The target was a Roadblock/LAMTOR2 domain-containing protein from Actinomycetes. Its site consisted of a largely nonpolar helix face, bordered by loops and strands carrying several charged side chains.

Target sequence: MLVKHHAMNVAKTLRRDIPGIRRVMVARTDGLSFHDDAPDQDEGPAAVAAATVLAVGYQAVGAFTLGALQVTTVRGPDGCVVVYPIDARHLLTVVTDPNVNLVLLDRVAQRLAAELAKADEGTGGSLFP

Starting design, a 63-residue minibinder with three helices: MKTPKEERKERIKELMIEWRRRLKELEIKHGGGIVDFHAALKNPAFASDVIALMLDILKRMAE

Computed backbone of the complex, before any changes:
Amino acid sequence: MLVKHHAMNVAKTLRRDIPGIRRVMVARTDGLSFHDDAPDQDEGPAAVAAATVLAVGYQAVGAFTLGALQVTTVRGPDGCVVVYPIDARHLLTVVTDPNVNLVLLDRVAQRLAAELAKADEGTGGSLFP
Amino acid sequence: MKTPKEERKERIKELMIEWRRRLKELEIKHGGGIVDFHAALKNPAFASDVIALMLDILKRMAE
């Protein structure tokens, strides 16, 4: 079970450690939101779009024999949407400006995704002593 | 009387509810008991159905 305060802390850490983060969303694969930096915007369409991009990513890595999906990145002139799978049923979506350090983002995001998955497995009570 | 912005929010909420329902139906169609949704998306038949559903929902949200 994923809790909202863990998702909020992930978003805070990403914004603190990585310049150029515009929006962080943590949600279930069916669109249930746990955190969104812009909750009053079109959260629904963004959630569906992120899940769609991720689903296509799984098919793409299969078609090109690239192994397990680690991340899906969509780049436009004004930024990126970067989507990470979390545990069995969650995903982390990060919207960035165009010059974000994607290698740094991937390193931090993979660590935070693992921490969220660990909290979700149980009560999550050991994240902080 | 609702504003156009309020009507759009209600439509999106209804579409999100429909999306969640239809995703559950697809999970059942493909055997049920799916614990790991990401692993299930590796199955092309399931992924194809899920992607088609999501694209339908996105199109209707844009209308």
């Amino acid at each position: 079970m994923l809790v909202k305060h863990h998702a909020m802390n992930v978003a805070k850490t990403l914004r603190r450690d990585i310049p150029g983060i515009r929006r962080v969303m943590v949600a279930r694969t069916d669109g249930l939101s746990f955190h969104d930096d812009a909750p009053d915007q079109d959260e629904g369409p963004a959630a569906v779009a992120a899940a769609t991009v991720l689903a296509v990513g799984y098919q793409a890595v299969g078609a090109f024999t690239l192994g397990a999906l680690q991340v899906t990145t969509v780049r436009g002139p004004d930024g990126c949407v970067v989507v990470y799978p979390i545990d069995a049923r969650h995903l982390l979506t990060v919207v960035t400006d165009p010059n974000v350090n994607l290698v740094l983002l991937d390193r931090v995001a993979q660590r935070l995704a693992a921490e969220l998955a660990k909290a979700d497995e149980g009560t999550g009570g050991s994240l902080f002593p | 009387m609702k504003t156009p912005k309020e009507e759009r929010k209600e439509r999106i909420k209804e579409l999100m509810i429909e999306w969640r329902r239809r995703l559950k139906e697809l999970e059942i169609k493909h055997g049920g008991g799916i614990v790991d949704f990401h692993a299930a998306l590796k199955n092309p038949a399931f992924a194809s159905d899920v992607i088609a559903l999501m694209l339908d929902i996105l199109k209707r949200m844009a209308e």

The site's helix ran from Gly44 to Gln59, with the Thr29–Leu32 loop and the Pro85–His90 stretch nearby. All structures were computed models, and all binding outcomes were predicted from them rather than measured.

## Trial 1: M16R/F37D

Binder Met16 lay against target Gly31, Gly44 and Val48, and binder Phe37 against target Thr29 and Arg89. Introducing M16R/F37D gave a decline in predicted binding, so the starting sequence remained the working design. Arg16 hydrogen-bonded to target Gly31 but left Val48, while Asp37 added a hydrogen bond to target Thr29 and a salt bridge to Arg89. These polar gains apparently did not repay the loss of two hydrophobic side chains.

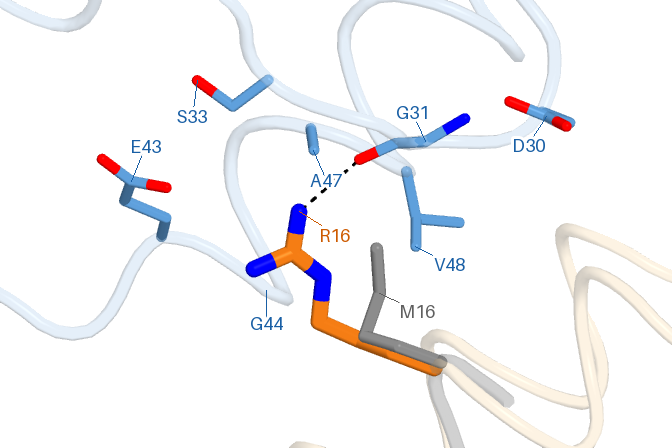
M16R, with the old side chain gray, the new one orange, and target residues including Gly31, Gly44 and Val48 blue. The close-ups each come from a single predicted structure, whose polar contacts are dashed; some don't hold up in repeat predictions, and the text doesn't count them.

## Trial 2: D36P/N43D

In the binder's loops, Asp36 rested on target Ala88 and Asn43 grazed target Gln59. The D36P/N43D mutant was classified as strongly affinity-reducing in the prediction. It could not be placed reliably on the target. Proline restricts the backbone and may have distorted the approach to helix 2, though its effect was not isolated.

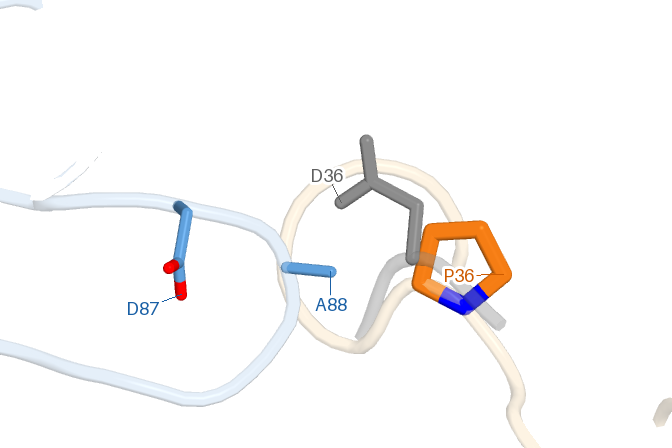
D36P beside target Asp87 and Ala88.

## Trial 3: E27Q/I51L

The binder was altered by E27Q/I51L, where Glu27 had formed a salt bridge with target Arg89 and Ile51 had covered target Ala55 and Val56. Its modelled grip was thereby greatly loosened. Neutral Gln27 found no stable partner, and Leu51 kept only target Ala55. Losing both the charge pair and some packing probably outweighed new hydrogen bonds elsewhere.

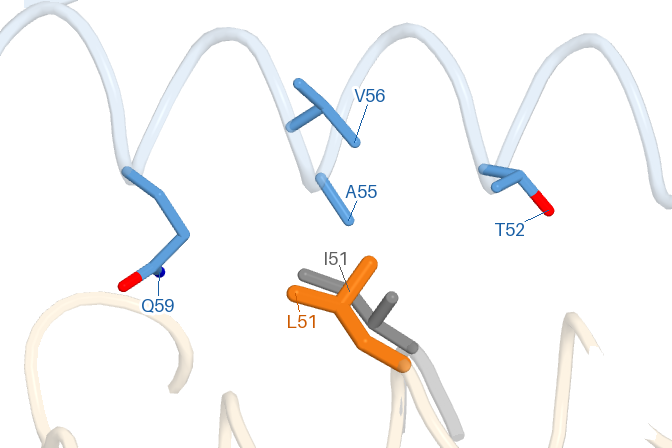
I51L with target Thr52, Ala55, Val56 and Gln59.

## Trial 4: M16S/M61L

Binder Met16 and Met61 both touched target Gly44 and Val48, at the start of the site's helix. The prediction for M16S/M61L amounted to a large setback. No dependable bound arrangement emerged. The shorter replacements may have been unable to cover a surface that the long, flexible methionines had reached.

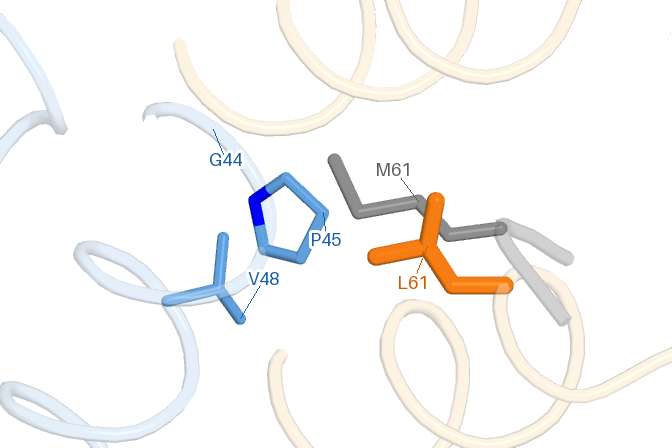
M61L near target Gly44, Pro45 and Val48.

## Trial 5: V35T/F37Y

Binder Val35 only brushed target Ala88 and Arg89, while binder Phe37 sat on target Thr29 and Arg89 and shared a backbone hydrogen bond with Ala88. Taken as a pair, V35T/F37Y was predicted to bind more tightly than the working design, and it was carried forward. Thr35 and Tyr37 made the same contacts as their predecessors, so the contacts did not explain the gain.

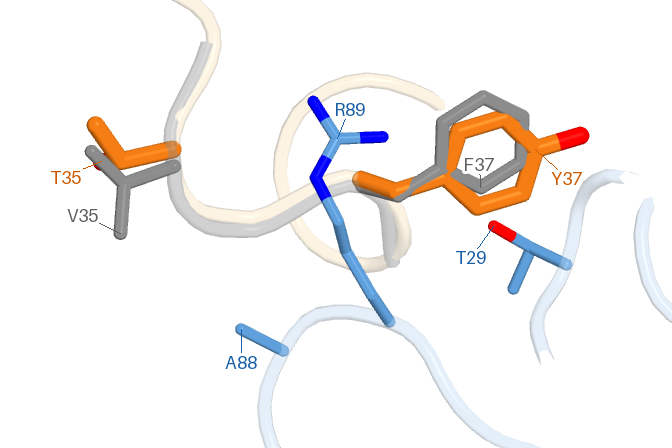
V35T/F37Y with target Thr29, Ala88 and Arg89.

## Trial 6: H38D/L41P

Binder His38 nestled among target Tyr58, Pro85 and Ala88, hydrogen-bonding to Tyr58 and the His90 backbone. Binder Leu41 met target Ala55, Tyr58 and Gln59. In mutant H38D/L41P, predicted binding was sharply diminished. Asp38 retained only target Tyr58, and Pro41 hardly reached the surface. Binder helix 2 probably lost much of its hold, and proline may also have strained it.

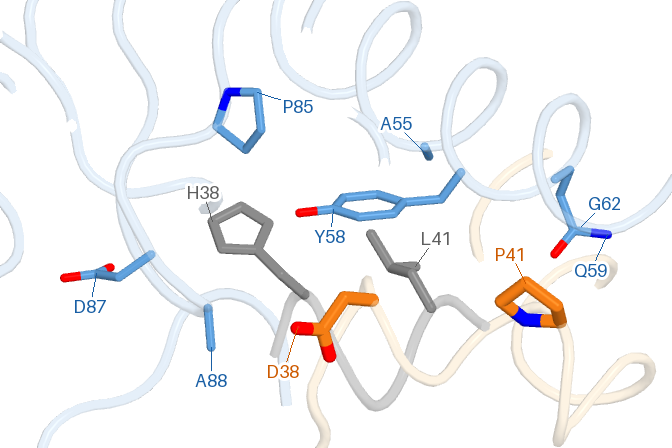
H38D/L41P among target Ala55, Tyr58, Gln59, Pro85 and Ala88.

## Trial 7: R20K/L58F

Binder Arg20 hydrogen-bonded to the backbone of target Asp30, and binder Leu58 fitted against target Pro45, Val48 and Ala49. Introducing R20K/L58F brought a steep decline in predicted binding. Lys20 lost the hydrogen bond and sat near the like charge of target Arg28. Phe58 left target Ala49, and binder Met54 and Ile57 came off target Val48, suggesting that the ring crowded helix 3 away.

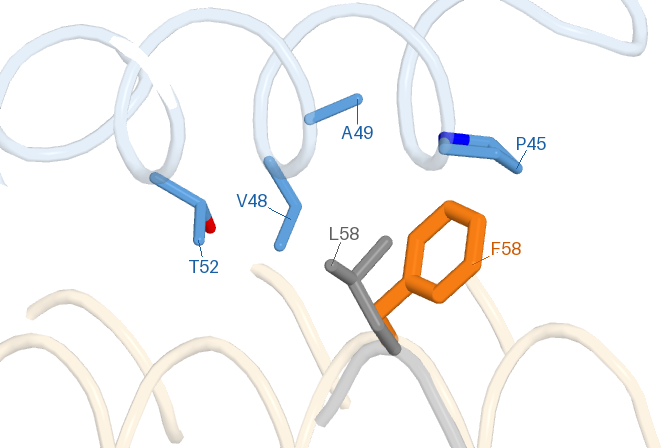
L58F with target Pro45, Val48, Ala49 and Thr52.

## Trial 8: I34V/I51V

The backbone of binder Ile34 hydrogen-bonded to target Arg89, and binder Ile51 lay on target Ala55 and Val56. The prediction classed I34V/I51V as affinity-reducing. Val51 kept both partners, but Val34 lost its hydrogen bond, as did binder Leu41 with target Gln59. Trimming the two side chains may have shifted how the backbone sat.

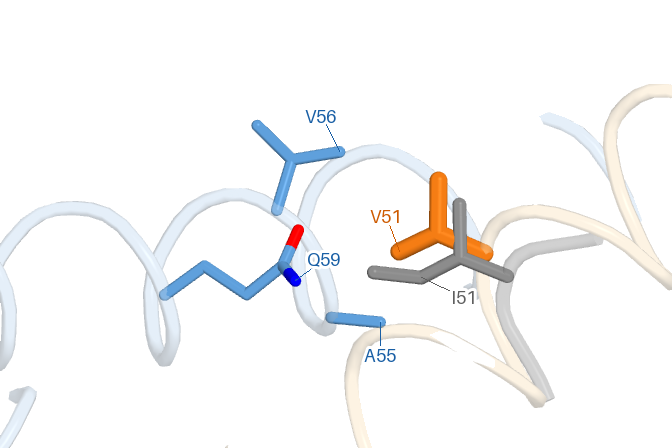
I51V facing target Ala55, Val56 and Gln59.

## Trial 9: H38F/L58Y

H38F/L58Y altered the binder at His38, hydrogen-bonded to target Tyr58 and His90, and at Leu58, seated on target Pro45, Val48 and Ala49. The predicted grip loosened. Phe38 touched more of the target, including Thr29 and Leu54, but could not make histidine's hydrogen bonds. With Tyr58, binder Met54 and Ile57 again left target Val48, hinting that an aromatic ring was too bulky there.

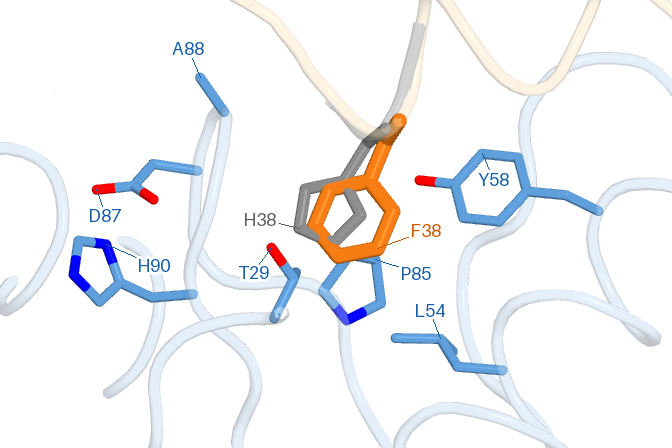
H38F among target Thr29, Leu54, Tyr58, Pro85 and His90.

## Trial 10: E27D/D36Y

Binder Glu27 paired with target Arg89, and binder Asp36 leaned on target Ala88. In summary, E27D/D36Y was a major predicted setback. Asp27 made no lasting contact, Tyr36 only skimmed target Ala88, and binder Ile34 lost its bond to target Arg89. Aspartate kept the charge but was probably too short for the salt bridge.

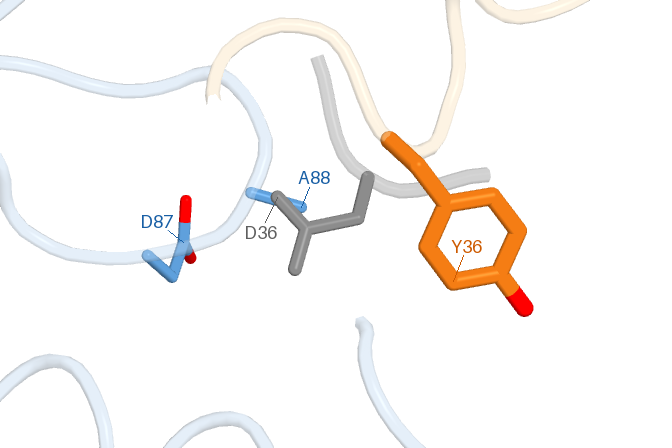
D36Y next to target Asp87 and Ala88.

## Trial 11: W19L/R20V

Binder Trp19 spanned target Asp30, Gly31, Ala47, Val48 and Ala51, while binder Arg20 held target Asp30. As modelled, the W19L/R20V variant was expected to bind far less tightly than the working design. Leu19 reached only target Val48, and Val20 had no consistent partner. The smaller side chains seemed unable to bridge the target's loop and helix.

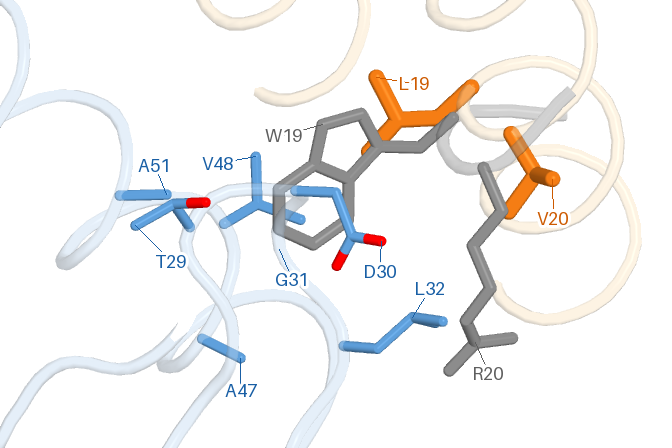
W19L/R20V with target Asp30, Gly31, Ala47, Val48 and Ala51.

## Trial 12: I12V/D36M

Binder Ile12 touched target Pro45, and binder Asp36 touched target Ala88. For mutant I12V/D36M, computed binding was greatly diminished. The binder's placement was too uncertain to read contacts from, so the cause stayed unresolved.

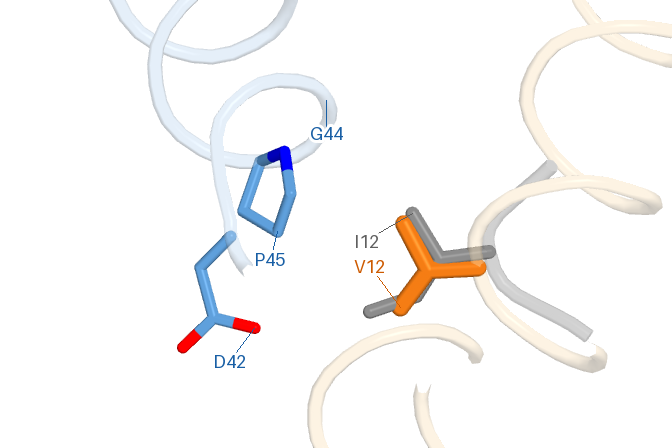
I12V near target Asp42, Gly44 and Pro45.

## Trial 13: Y37E/L58W

Binder Tyr37 engaged target Thr29, Ala88 and Arg89, and binder Leu58 covered target Pro45, Val48 and Ala49. Introducing Y37E/L58W produced a large drop in predicted binding. Glu37 made only a hydrogen bond to target Thr29, and Trp58 touched only target Ala49. An acid seemed a poor replacement for the ring at binder position 37, and extra bulk again appeared to fit badly at 58.

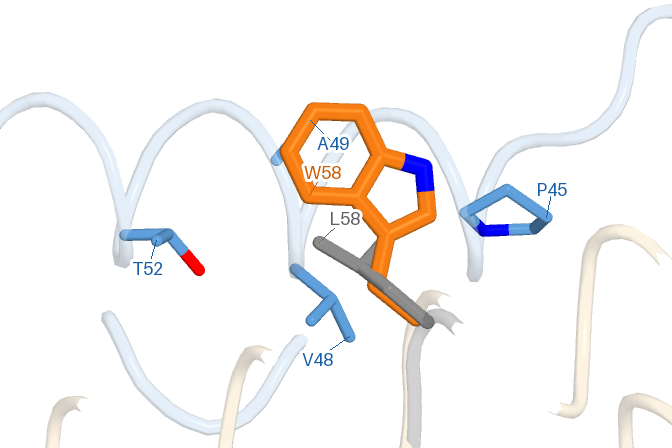
L58W beside target Pro45, Val48, Ala49 and Thr52.

## Trial 14: E27L/L41H

Binder Glu27 bridged to target Arg89, while binder Leu41 rested on target Ala55 and Tyr58 and bonded through its backbone to Gln59. E27L/L41H was classified by prediction as strongly affinity-reducing. Leu27 had no settled contact, and His41 kept the packing without the hydrogen bond. Target Arg89 also lost its bond to binder Ile34, so missing polar links were a plausible cause.

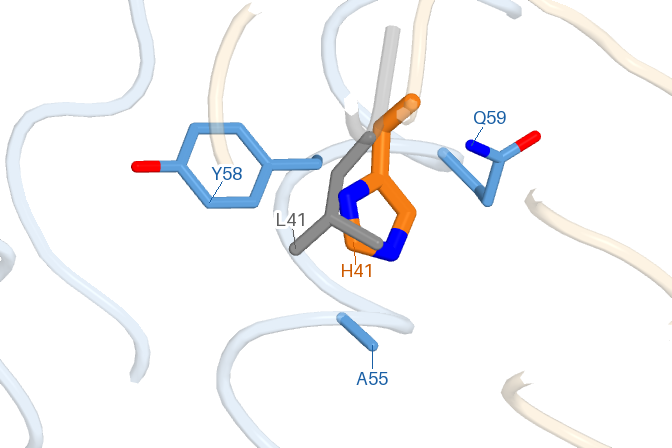
L41H with target Ala55, Tyr58 and Gln59.

## Trial 15: P44K/L58P

P44K/L58P altered binder helix 3, where Pro44 had lightly touched target Gln59 and Leu58 had met target Pro45, Val48 and Ala49. The modelled grip became much looser. No trustworthy complex was obtained. Proline lacks the backbone hydrogen that a helix relies on, and at binder position 58 it may have broken this one.

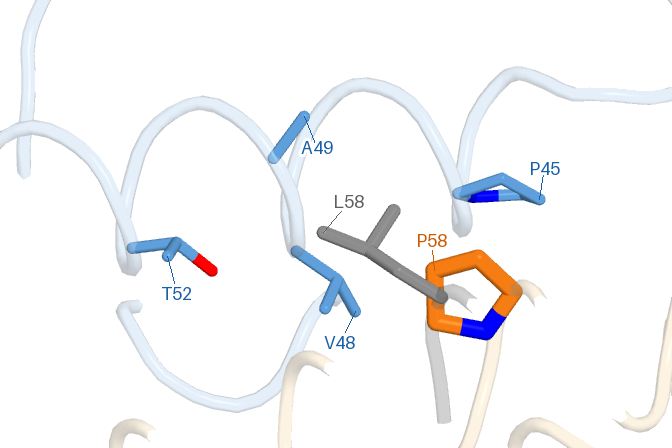
L58P near target Pro45, Val48, Ala49 and Thr52.

## Trial 16: Y37F/M54N

Binder Tyr37 lay on target Thr29 and Arg89, and binder Met54 on target Val48, Ala51 and Thr52. The prediction for Y37F/M54N amounted to a large improvement, and this variant became the working design. Phe37 kept tyrosine's contacts. Asn54 gave up target Ala51 but stayed against Val48 and Thr52 and hydrogen-bonded to the latter. Binder His38 exchanged its hydrogen bond to target Tyr58 for a backbone one with Ala88. Pairing an amide with the threonine plausibly helped, although neither substitution was tested alone.

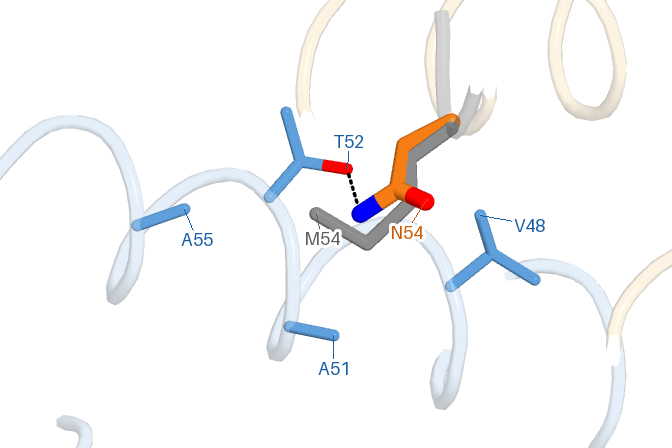
M54N facing target Val48, Ala51, Thr52 and Ala55.

## Trial 17: L23V/H38F

Binder Leu23 touched target Asp30, while binder His38 lay against target Tyr58 and Pro85 and hydrogen-bonded to Ala88 and His90. In mutant L23V/H38F, predicted binding was much diminished. Val23 fell out of contact, and Phe38 again spread across more residues without hydrogen bonds. Broader packing apparently could not offset those losses.

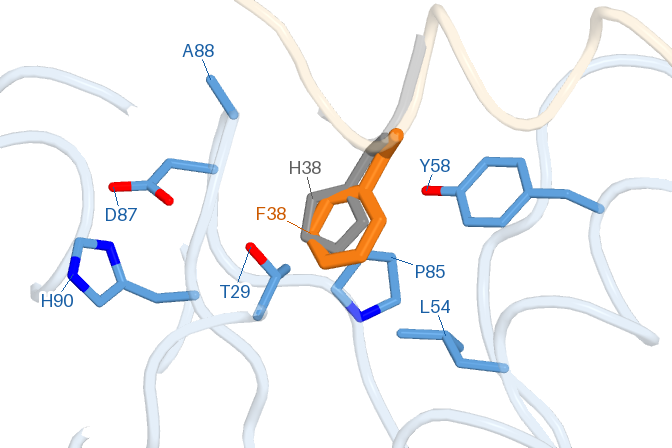
H38F with target Tyr58, Pro85, Asp87, Ala88 and His90.

## The final design and what the predictions favored

The best design came from trial 16 and was predicted to bind far better than the start. It carried V35T/M54N, position 37 having returned to phenylalanine. Its interface was modelled with confidence and also included a salt bridge from binder Arg8 to target Asp42.

Final sequence: MKTPKEERKERIKELMIEWRRRLKELEIKHGGGITDFHAALKNPAFASDVIALNLDILKRMAE

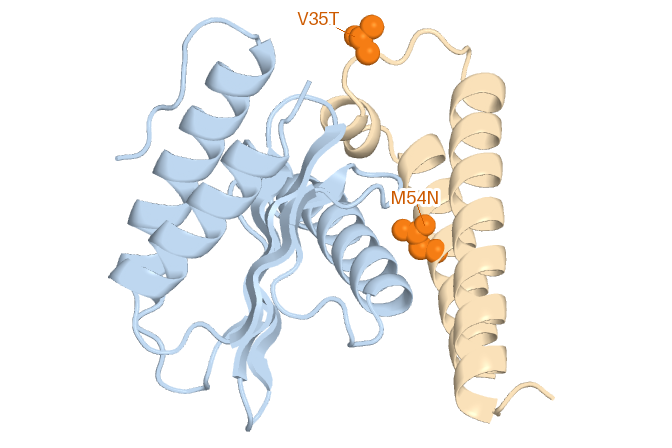
The final complex, with the target pale blue, the binder pale orange and the side chains that differ from the start as orange spheres.

Along the target's helix, the predictions favored nonpolar side chains of fitting size: binder Met16, Leu41, Ile51, Leu58 and Met61, with Trp19 reaching across to the neighboring loop. The best design placed one small amide among them, Asn54, opposite target Thr52. Around the edge, they favored an aromatic ring at binder position 37 and the full reach of Glu27, both against target Arg89, along with binder His38 and Arg20 as hydrogen-bond partners for the target's backbone.

They disfavored binders with aromatics or proline at 58, acids at 37, phenylalanine or aspartate at 38, shorter side chains at 19 and 20, or replacements for Glu27 or Asp36. Because substitutions always came in pairs, each preference remained an inference, best supported where different variants at one position fared alike.